The starting design is a 79-residue helical minibinder that lies across a helix, a strand and the C-terminal loop of its target, a DUF1273 family protein from Bacillota.

Target: MKKKTCCVTGHRDLPQNQINYVKAALLREIEKSVADGFTCFMSGVAEGVDQYFVEIVMEKQKDDPSLELIAVIPYQKRLDSLRAKRRTYEMLEACRDVVVIQEEYQPSVYSHRNRYMVEHSDRVIAVYDGREKGGTVRTIRFAHQMKKELREIPVGEIYFPKK

Starting design: MLEELGLDDEDAAIAGLMMNYGYDAAIKGKTPEEREEFDRKWDEIFEKMRAAFQNQELYARLRAKSKEEAEKYLAKKRQ

This is the structural model for those sequences.
């Protein structure tokens, strides 16, 4: 049977005073996904949102070992860097799979990583402030293009384009 | 105000505490029963925040009011 997969995207530069809010909102979104039958959770393991997402799922795995994590890493040296740090090493060890998009860094590799995550997911959780540029909004656009369910967590002062 | 979302001033304070100070600060001093009720209200409030996020003006008013009410709540606790 195909497992239902949820991935996460979000800005790396969160307002310091909203970090606890973001963690609480991520927890509730993960709980809703589990209740909806999601068993597979996919993260880029970047600092901030990506790692908060992993930490929450790891904690839930203690009571529900059917929950699985997948790490999607843009290039090999980034994976090596993550393995060199104790906490992110532990996160990677908790993953069922670690996918490396390509061997070497290229300017587009983060976009390829994000496209892969959306393509292999049924639901996208997005920690988003409304900005029109950057990796988070591009990932949201992938979700729309591929007709994936999007669940936004509003953050920061809301940026809206001029009309 | 926030009538479009069905949020009163107490709801706005909860939203502001969560968004600006976090869960631990928002539940400080609550009994287990009060925390359980807070959690239920926060769930409802959060879904309304997500809905409001689709409307720039509405969400901006929500952010401003929720911060104002949270600060009023904290100021009263210091007295």
């Amino acid at each position: 049977m195909k497992k239902k997969t949820c991935c996460v995207t979000g800005h790396r530069d969160l307002p310091q005073n909203q970090i606890n809010y973001v963690k609480a909102a991520l927890l509730r979104e993960i709980e809703k996904s589990v209740a909806d039958g999601f068993t597979c959770f996919m993260s880029g393991v970047a600092e901030g949102v990506d790692q908060y997402f992993v930490e929450i799922v790891m904690e839930k795995q203690k009571d529900d070992p059917s929950l699985e994590l997948i790490a999607v890493i843009p290039y090999q040296k980034r994976l090596d860097s993550l393995r060199a740090k104790r906490r992110t090493y532990e996160m990677l060890e908790a993953c069922r799979d670690v996918v490396v998009i390509q061997e070497e860094y290229q300017p587009s590799v983060y976009s390829h990583r994000n496209r892969y995550m959306v393509e292999h997911s049924d639901r996208v959780i997005a920690v988003y402030d409304g900005r029109e540029k950057g990796g988070t909004v591009r990932t949201i656009r992938f979700a729309h293009q591929m007709k994936k369910e999007l669940r936004e967590i509003p953050v920061g002062e809301i940026y809206f384009p001029k009309k | 105000m926030l009538e479009e979302l069905g949020l009163d001033d107490e709801d706005a304070a909860i939203a502001g505490l969560m968004m600006n100070y976090g869960y631990d600060a928002a539940i400080k001093g609550k009994t287990p029963e009060e925390r359980e009720e807070f959690d239920r209200k926060w769930d409802e409030i959060f879904e309304k925040m997500r809905a409001a996020f689709q409307n720039q003006e509405l969400y901006a008013r929500l952010r401003a009011k929720s911060k104002e009410e949270a600060e009023k709540y904290l100021a009263k606790k210091r007295q």

Helix 3 provides most of the interface, with aromatic side chains against target Tyr21, Tyr128 and Pro154, and salt bridges to target Arg28, Glu29 and Arg151. All structures and binding effects here are computed, not observed. Each variant makes replacements in the baseline, the best binder so far.

The first variant changes tryptophan 42 to histidine and arginine 50 to alanine. Trp42 rests on target Tyr21, while Arg50 bonds to target Glu29 and the Glu152 backbone. The pair is predicted to be strongly deleterious. No reliable pose emerges, plausibly because aromatic surface and polar anchoring shrink together.

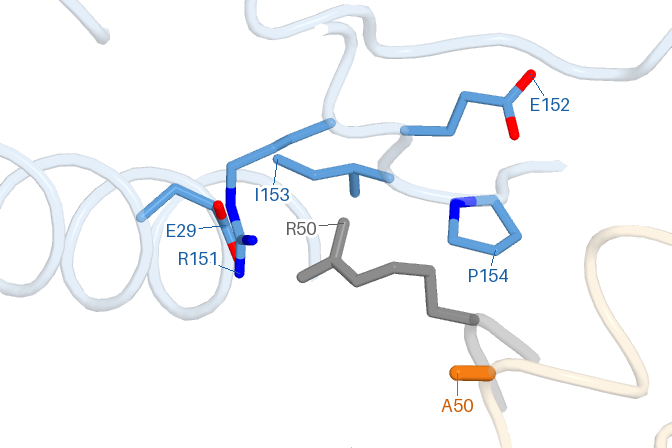
Arginine 50 to alanine, overlaid on the baseline pose near target Glu29 and Glu152, with the old side chain gray, the new orange and target residues blue. The close-ups each come from a single predicted structure, whose polar contacts are dashed; the text counts only contacts that most of the models share.

Methionine 18 to leucine and asparagine 20 to alanine alter residues that only graze the target, at Tyr21 and Ala24 and at Asn17 respectively. This variant ranks far worse. It cannot be placed with confidence, which such light contacts do not explain.

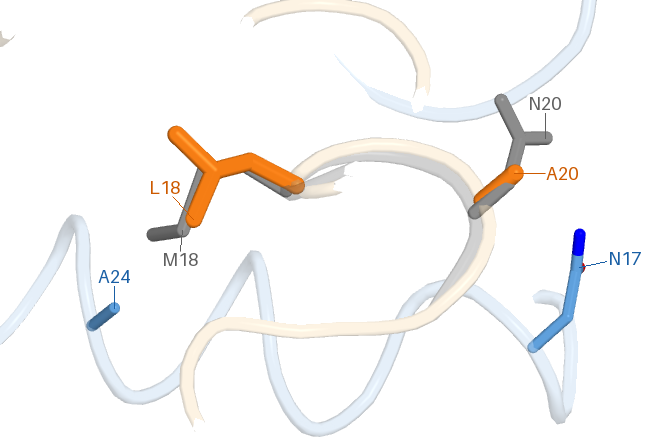
Methionine 18 to leucine and asparagine 20 to alanine, overlaid on the baseline pose near target Asn17 and Ala24.

Asparagine 20 to glutamine, near target Asn17, accompanies arginine 50 to asparagine, at the salt bridge to target Glu29. Predicted binding is much weaker, with no dependable pose. Asparagine is polar but may lack the reach and charge useful at position 50.

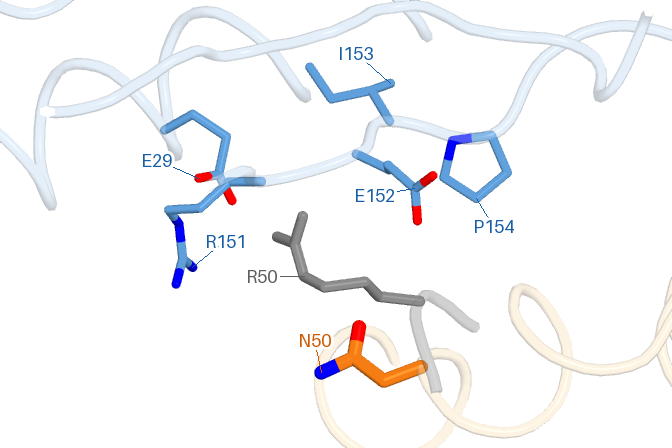
Arginine 50 to asparagine, overlaid on the baseline pose near target Glu29 and Glu152.

Next come aspartate 11 to threonine and glutamate 47 to arginine. Asp11 has no lasting target contact; Glu47 pairs with target Arg151 but sits near the like-charged Glu29. The variant ranks far worse and its placement is uncertain. Repulsion from target Arg151 may outweigh any attraction to Glu29.

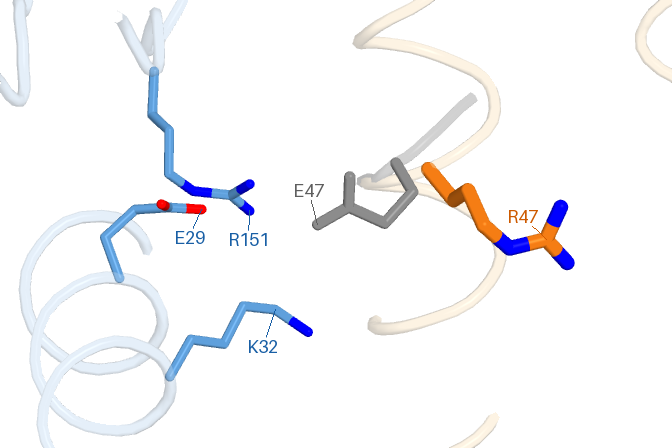
Glutamate 47 to arginine, overlaid on the baseline pose near target Glu29, Lys32 and Arg151.

In helix 4, tyrosine 59 to isoleucine joins arginine 63 to tyrosine. Tyr59 lies against target Pro154 and Ile158, while Arg63 brushes target Gln18, Gly156 and Glu157. The predicted effect is severely deleterious. No convincing pose remains, perhaps because isoleucine cannot cover the loop as a ring does.

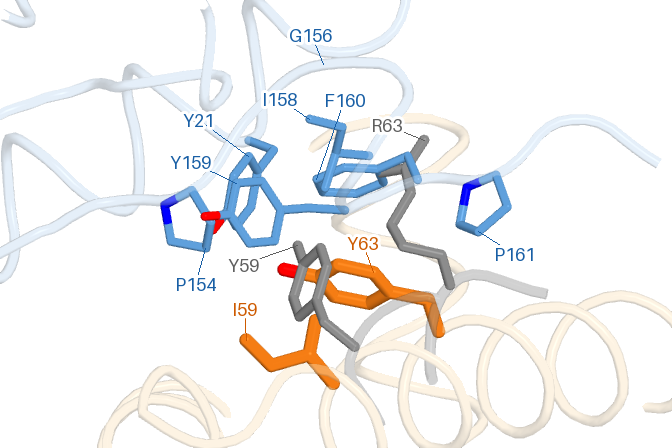
Tyrosine 59 to isoleucine and arginine 63 to tyrosine, with target Pro154, Gly156 and Ile158.

Phenylalanine 46 to methionine is combined with glutamate 47 to arginine. Phe46 nestles among target Tyr21, Ala25, Ile153 and Pro154, beside Glu47's bridge to target Arg151. This variant is predicted to bind much more weakly. Its pose is unresolved, as in the earlier Arg47 variant, so methionine cannot be singled out.

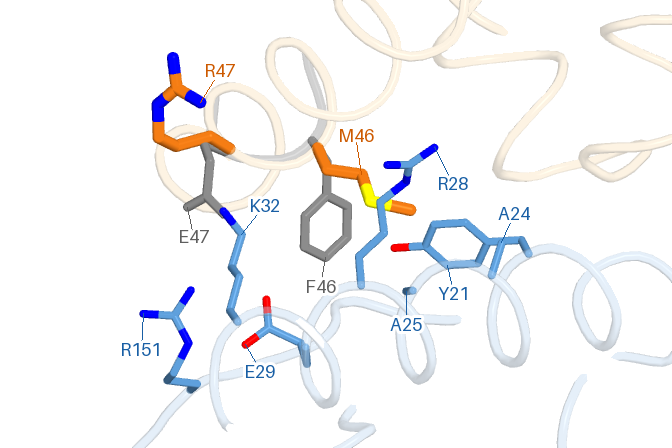
Phenylalanine 46 to methionine and glutamate 47 to arginine, overlaid on the baseline pose near target Tyr21 and Arg151.

Phenylalanine 53 to leucine comes with glutamine 54 to histidine. Phe53 touches target Tyr128, Asp129, Glu152, Pro154 and Ile158, and Gln54 hydrogen-bonds to target Glu152. The variant ranks better and becomes the baseline. Leu53 keeps those contacts except Ile158, while His54 only grazes target Glu152. Binder Met19 and Met49 gain packing against target Val155 and Pro154 respectively, and Tyr59 bonds to the target's Val155 backbone. A smaller residue 53 may let its neighbors settle closer.

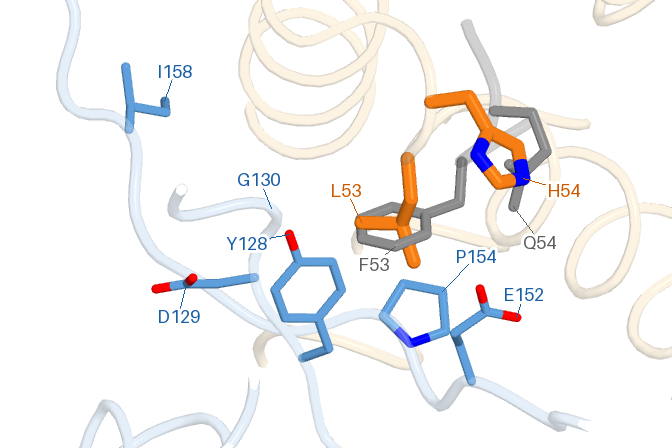
Phenylalanine 53 to leucine and glutamine 54 to histidine, with target Tyr128, Glu152 and Pro154.

Phenylalanine 46 to methionine is now paired with leucine 53 to phenylalanine. Both old residues touch target Pro154, from the Tyr21 and Tyr128 sides respectively. The combination is predicted to be strongly deleterious. Met46 scarcely reaches target Tyr21 and Pro154, Phe53 misses target Asp129, and binder Tyr59 loses its backbone bond. Looser central packing is a likely cause.

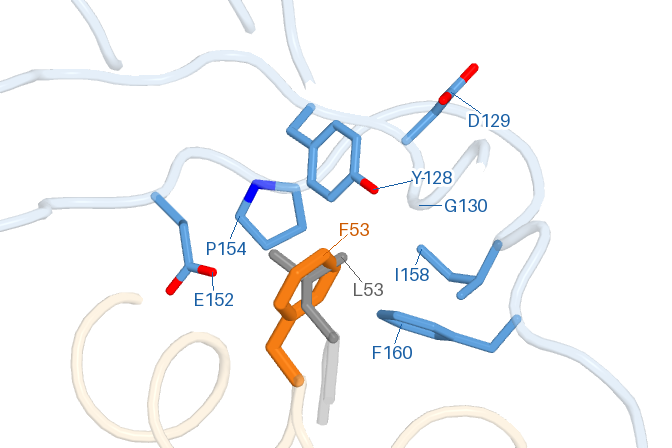
Leucine 53 to phenylalanine, with target Tyr128, Glu152 and Pro154.

Another variant changes phenylalanine 46 to arginine and arginine 63 to glutamine. Phe46 meets target Tyr21, Ile153 and Pro154; Arg63 now lies along target Gly156 to Ile158, bonding to the backbone. It ranks far worse, without a trustworthy pose. Burying a charge in Phe46's hydrophobic site is probably costly.

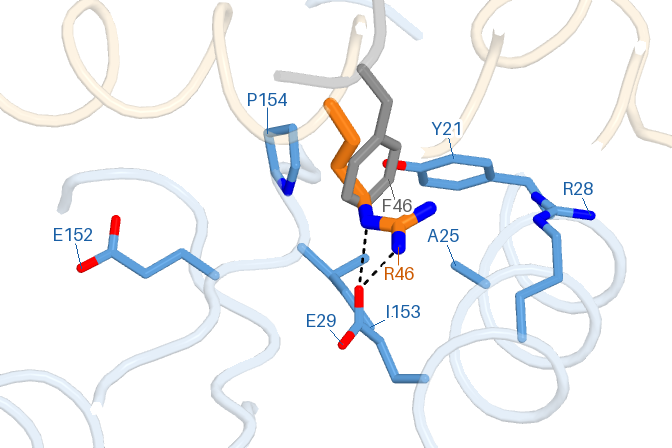
Phenylalanine 46 to arginine, with target Tyr21, Arg28 and Ile153.

Asparagine 20 to valine accompanies tyrosine 59 to phenylalanine. Asn20 hydrogen-bonds to target Asn17 and Gln18, and Tyr59 to the target's Val155 backbone. Predicted binding weakens greatly. The binder shifts, leaving Val20 faintly touching target Lys163 and Phe59 against target Tyr159. The lost hydrogen bonds may have held it in register.

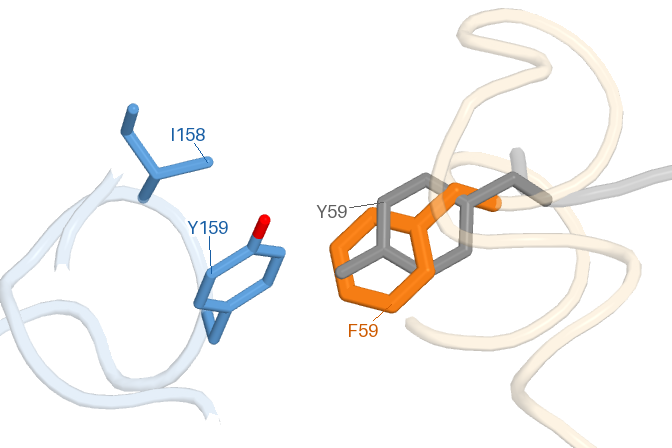
Tyrosine 59 to phenylalanine near target Ile158 and Tyr159, with the baseline overlaid on the new pose.

Methionine 18 to valine joins leucine 53 to valine. Met18 skims target Tyr21, and Leu53 contacts target Tyr128, Asp129, Glu152 and Pro154. The pair is predicted to be strongly beneficial, and both replacements enter the baseline. Each valine keeps its predecessor's partners. Binder Met19 reaches target Ile158, Asn20 reaches target Phe160, and Arg50 gains a bond to the target's Leu150 backbone while losing target Glu29. Compact Val53 may allow closer seating, though its share is not isolated.

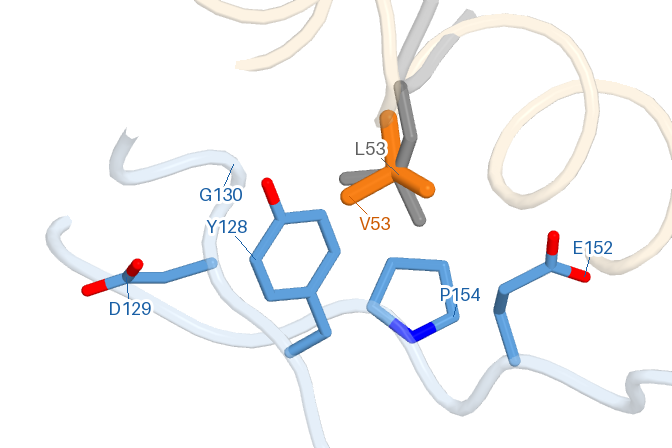
Leucine 53 to valine, with target Tyr128, Asp129, Glu152 and Pro154.

Valine 18 to tryptophan and tyrosine 59 to tryptophan follow. Val18 brushes target Tyr21; Tyr59 sits against target Asp129, Pro154 and Val155. The result ranks far worse. Trp18 remains peripheral, and Trp59 bonds to the backbones of target Asp129 and Val155, while binder Arg63 loses its own bond to that aspartate. These contacts do not explain so large a drop.

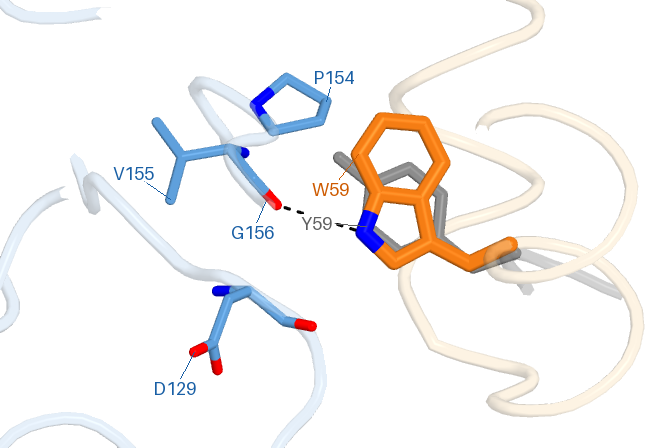
Tyrosine 59 to tryptophan, with target Asp129, Pro154 and Val155.

Arginine 63 to glutamate comes with leucine 74 to tyrosine. Arg63 engages target Ile158 and the Asp129 backbone, and Leu74 rests on target Phe160. The variant is predicted to bind far more weakly. It adopts a different pose, with Glu63 grazing target His144 and Tyr74 lacking a steady partner. A negative charge near target Asp129 may disfavor the earlier arrangement.

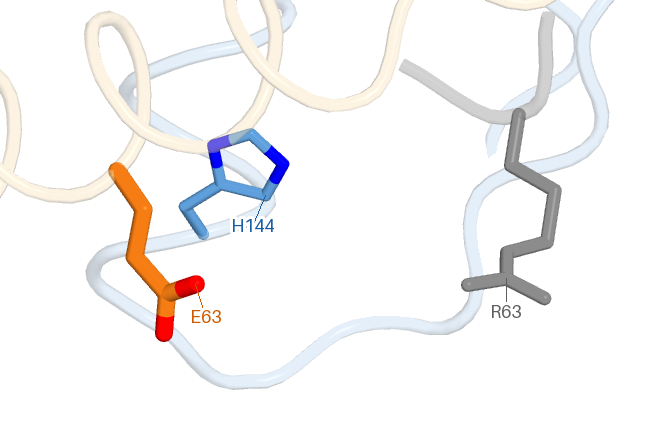
Arginine 63 to glutamate near target His144, with the baseline overlaid on the new pose.

Tryptophan 42 to glutamate and phenylalanine 46 to tryptophan alter two rings that meet target Tyr21. The predicted effect is strongly deleterious. In a shifted pose, Glu42 hardly reaches target Arg28, and Trp46 keeps target Tyr21 but loses Ile153 and Pro154. The original rings probably fit this surface better.

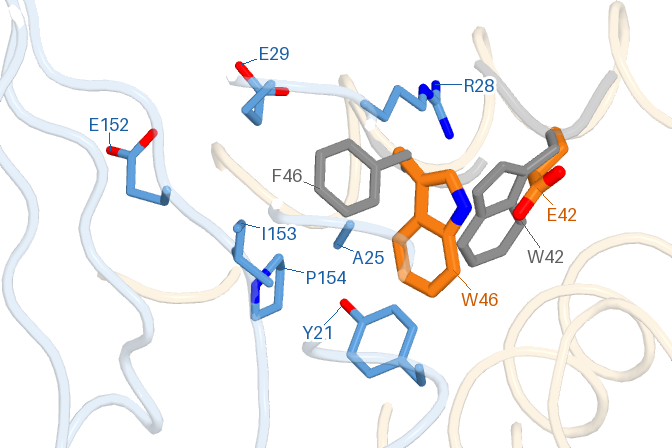
Tryptophan 42 to glutamate and phenylalanine 46 to tryptophan, with target Tyr21, Arg28 and Pro154.

Methionine 19 to tryptophan is paired with histidine 54 to tyrosine. Met19 touches target Tyr21, Val155 and Ile158; His54 now contacts target Tyr128, Ile140 and Glu152. This ranks far worse. Tyr54 preserves its contacts, whereas Trp19 gives up target Val155 and Ile158 and bonds to the Pro154 backbone. Flexible methionine may span this site better.

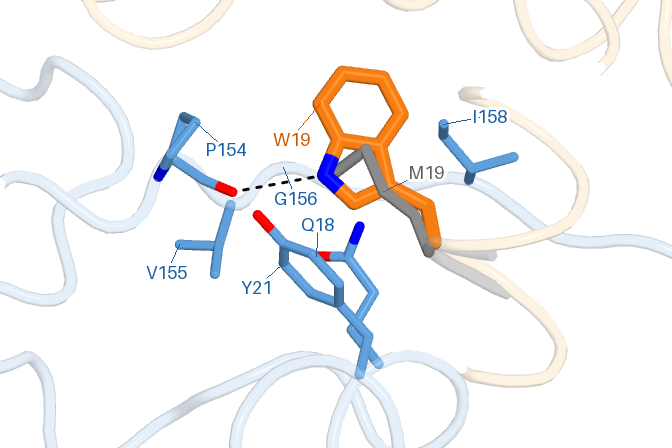
Methionine 19 to tryptophan, with target Tyr21, Pro154, Val155 and Ile158.

Arginine 50 to proline accompanies leucine 58 to glutamate. Arg50 bonds to the backbones of target Leu150 and Glu152 and pairs with the latter's charge; Leu58 has no consistent target partner. Much weaker binding is predicted, and no credible pose. Proline cannot make those bonds and probably distorts helix 3.

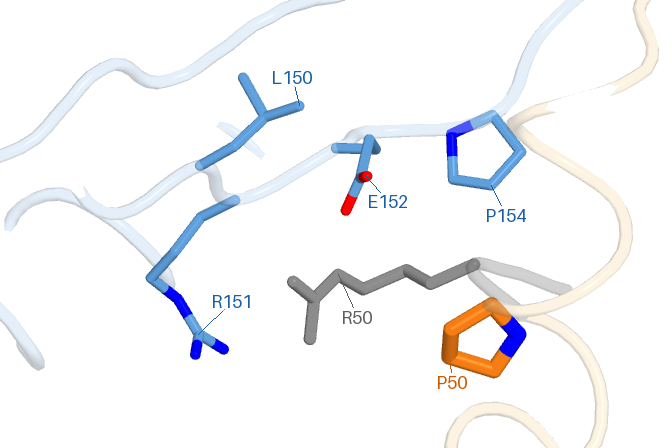
Arginine 50 to proline, overlaid on the baseline pose near target Leu150 and Glu152.

Histidine 54 to glutamate joins glutamine 56 to aspartate. His54 hydrogen-bonds to target Glu152, and Gln56 leans on target Glu132. The pair is predicted to be severely deleterious. Placement becomes unreliable, plausibly because both new carboxylates face acidic residues.

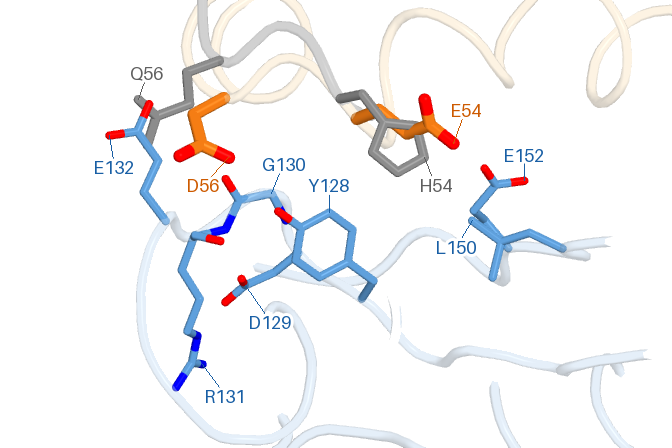
Histidine 54 to glutamate and glutamine 56 to aspartate, overlaid on the baseline pose near target Glu132 and Glu152.

The best design overall carries Val18, Val53 and His54. It ranks far better than the start and has a confidently predicted interface.

Best design: MLEELGLDDEDAAIAGLVMNYGYDAAIKGKTPEEREEFDRKWDEIFEKMRAAVHNQELYARLRAKSKEEAEKYLAKKRQ

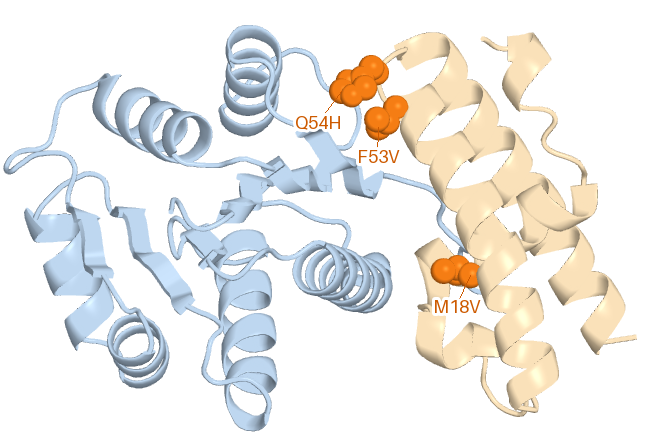
The whole complex, with the target pale blue, the binder pale orange and side chains that differ from the start as orange spheres.

The predictions favor a hydrophobic center around target Tyr21 and Pro154, built from the binder's flexible Met19, aromatic Trp42 and Phe46, and a compact aliphatic residue at 53. They also favor hydrogen bonds to the target backbone from binder Arg50, Tyr59 and Arg63, acids at 43 and 47 facing target Arg28 and Arg151, and neutral hydrogen-bonding residues at 20 and 54. Helix 4 completes the modelled interface by covering target Ile158 and Phe160.

Because replacements came in pairs, these preferences are inferences. The predictions argue against charge reversals at binder positions 47 and 63, acids at 54 and 56, charged residues at 42 and 46, short side chains or proline at 50, and tryptophan at 19 or 59.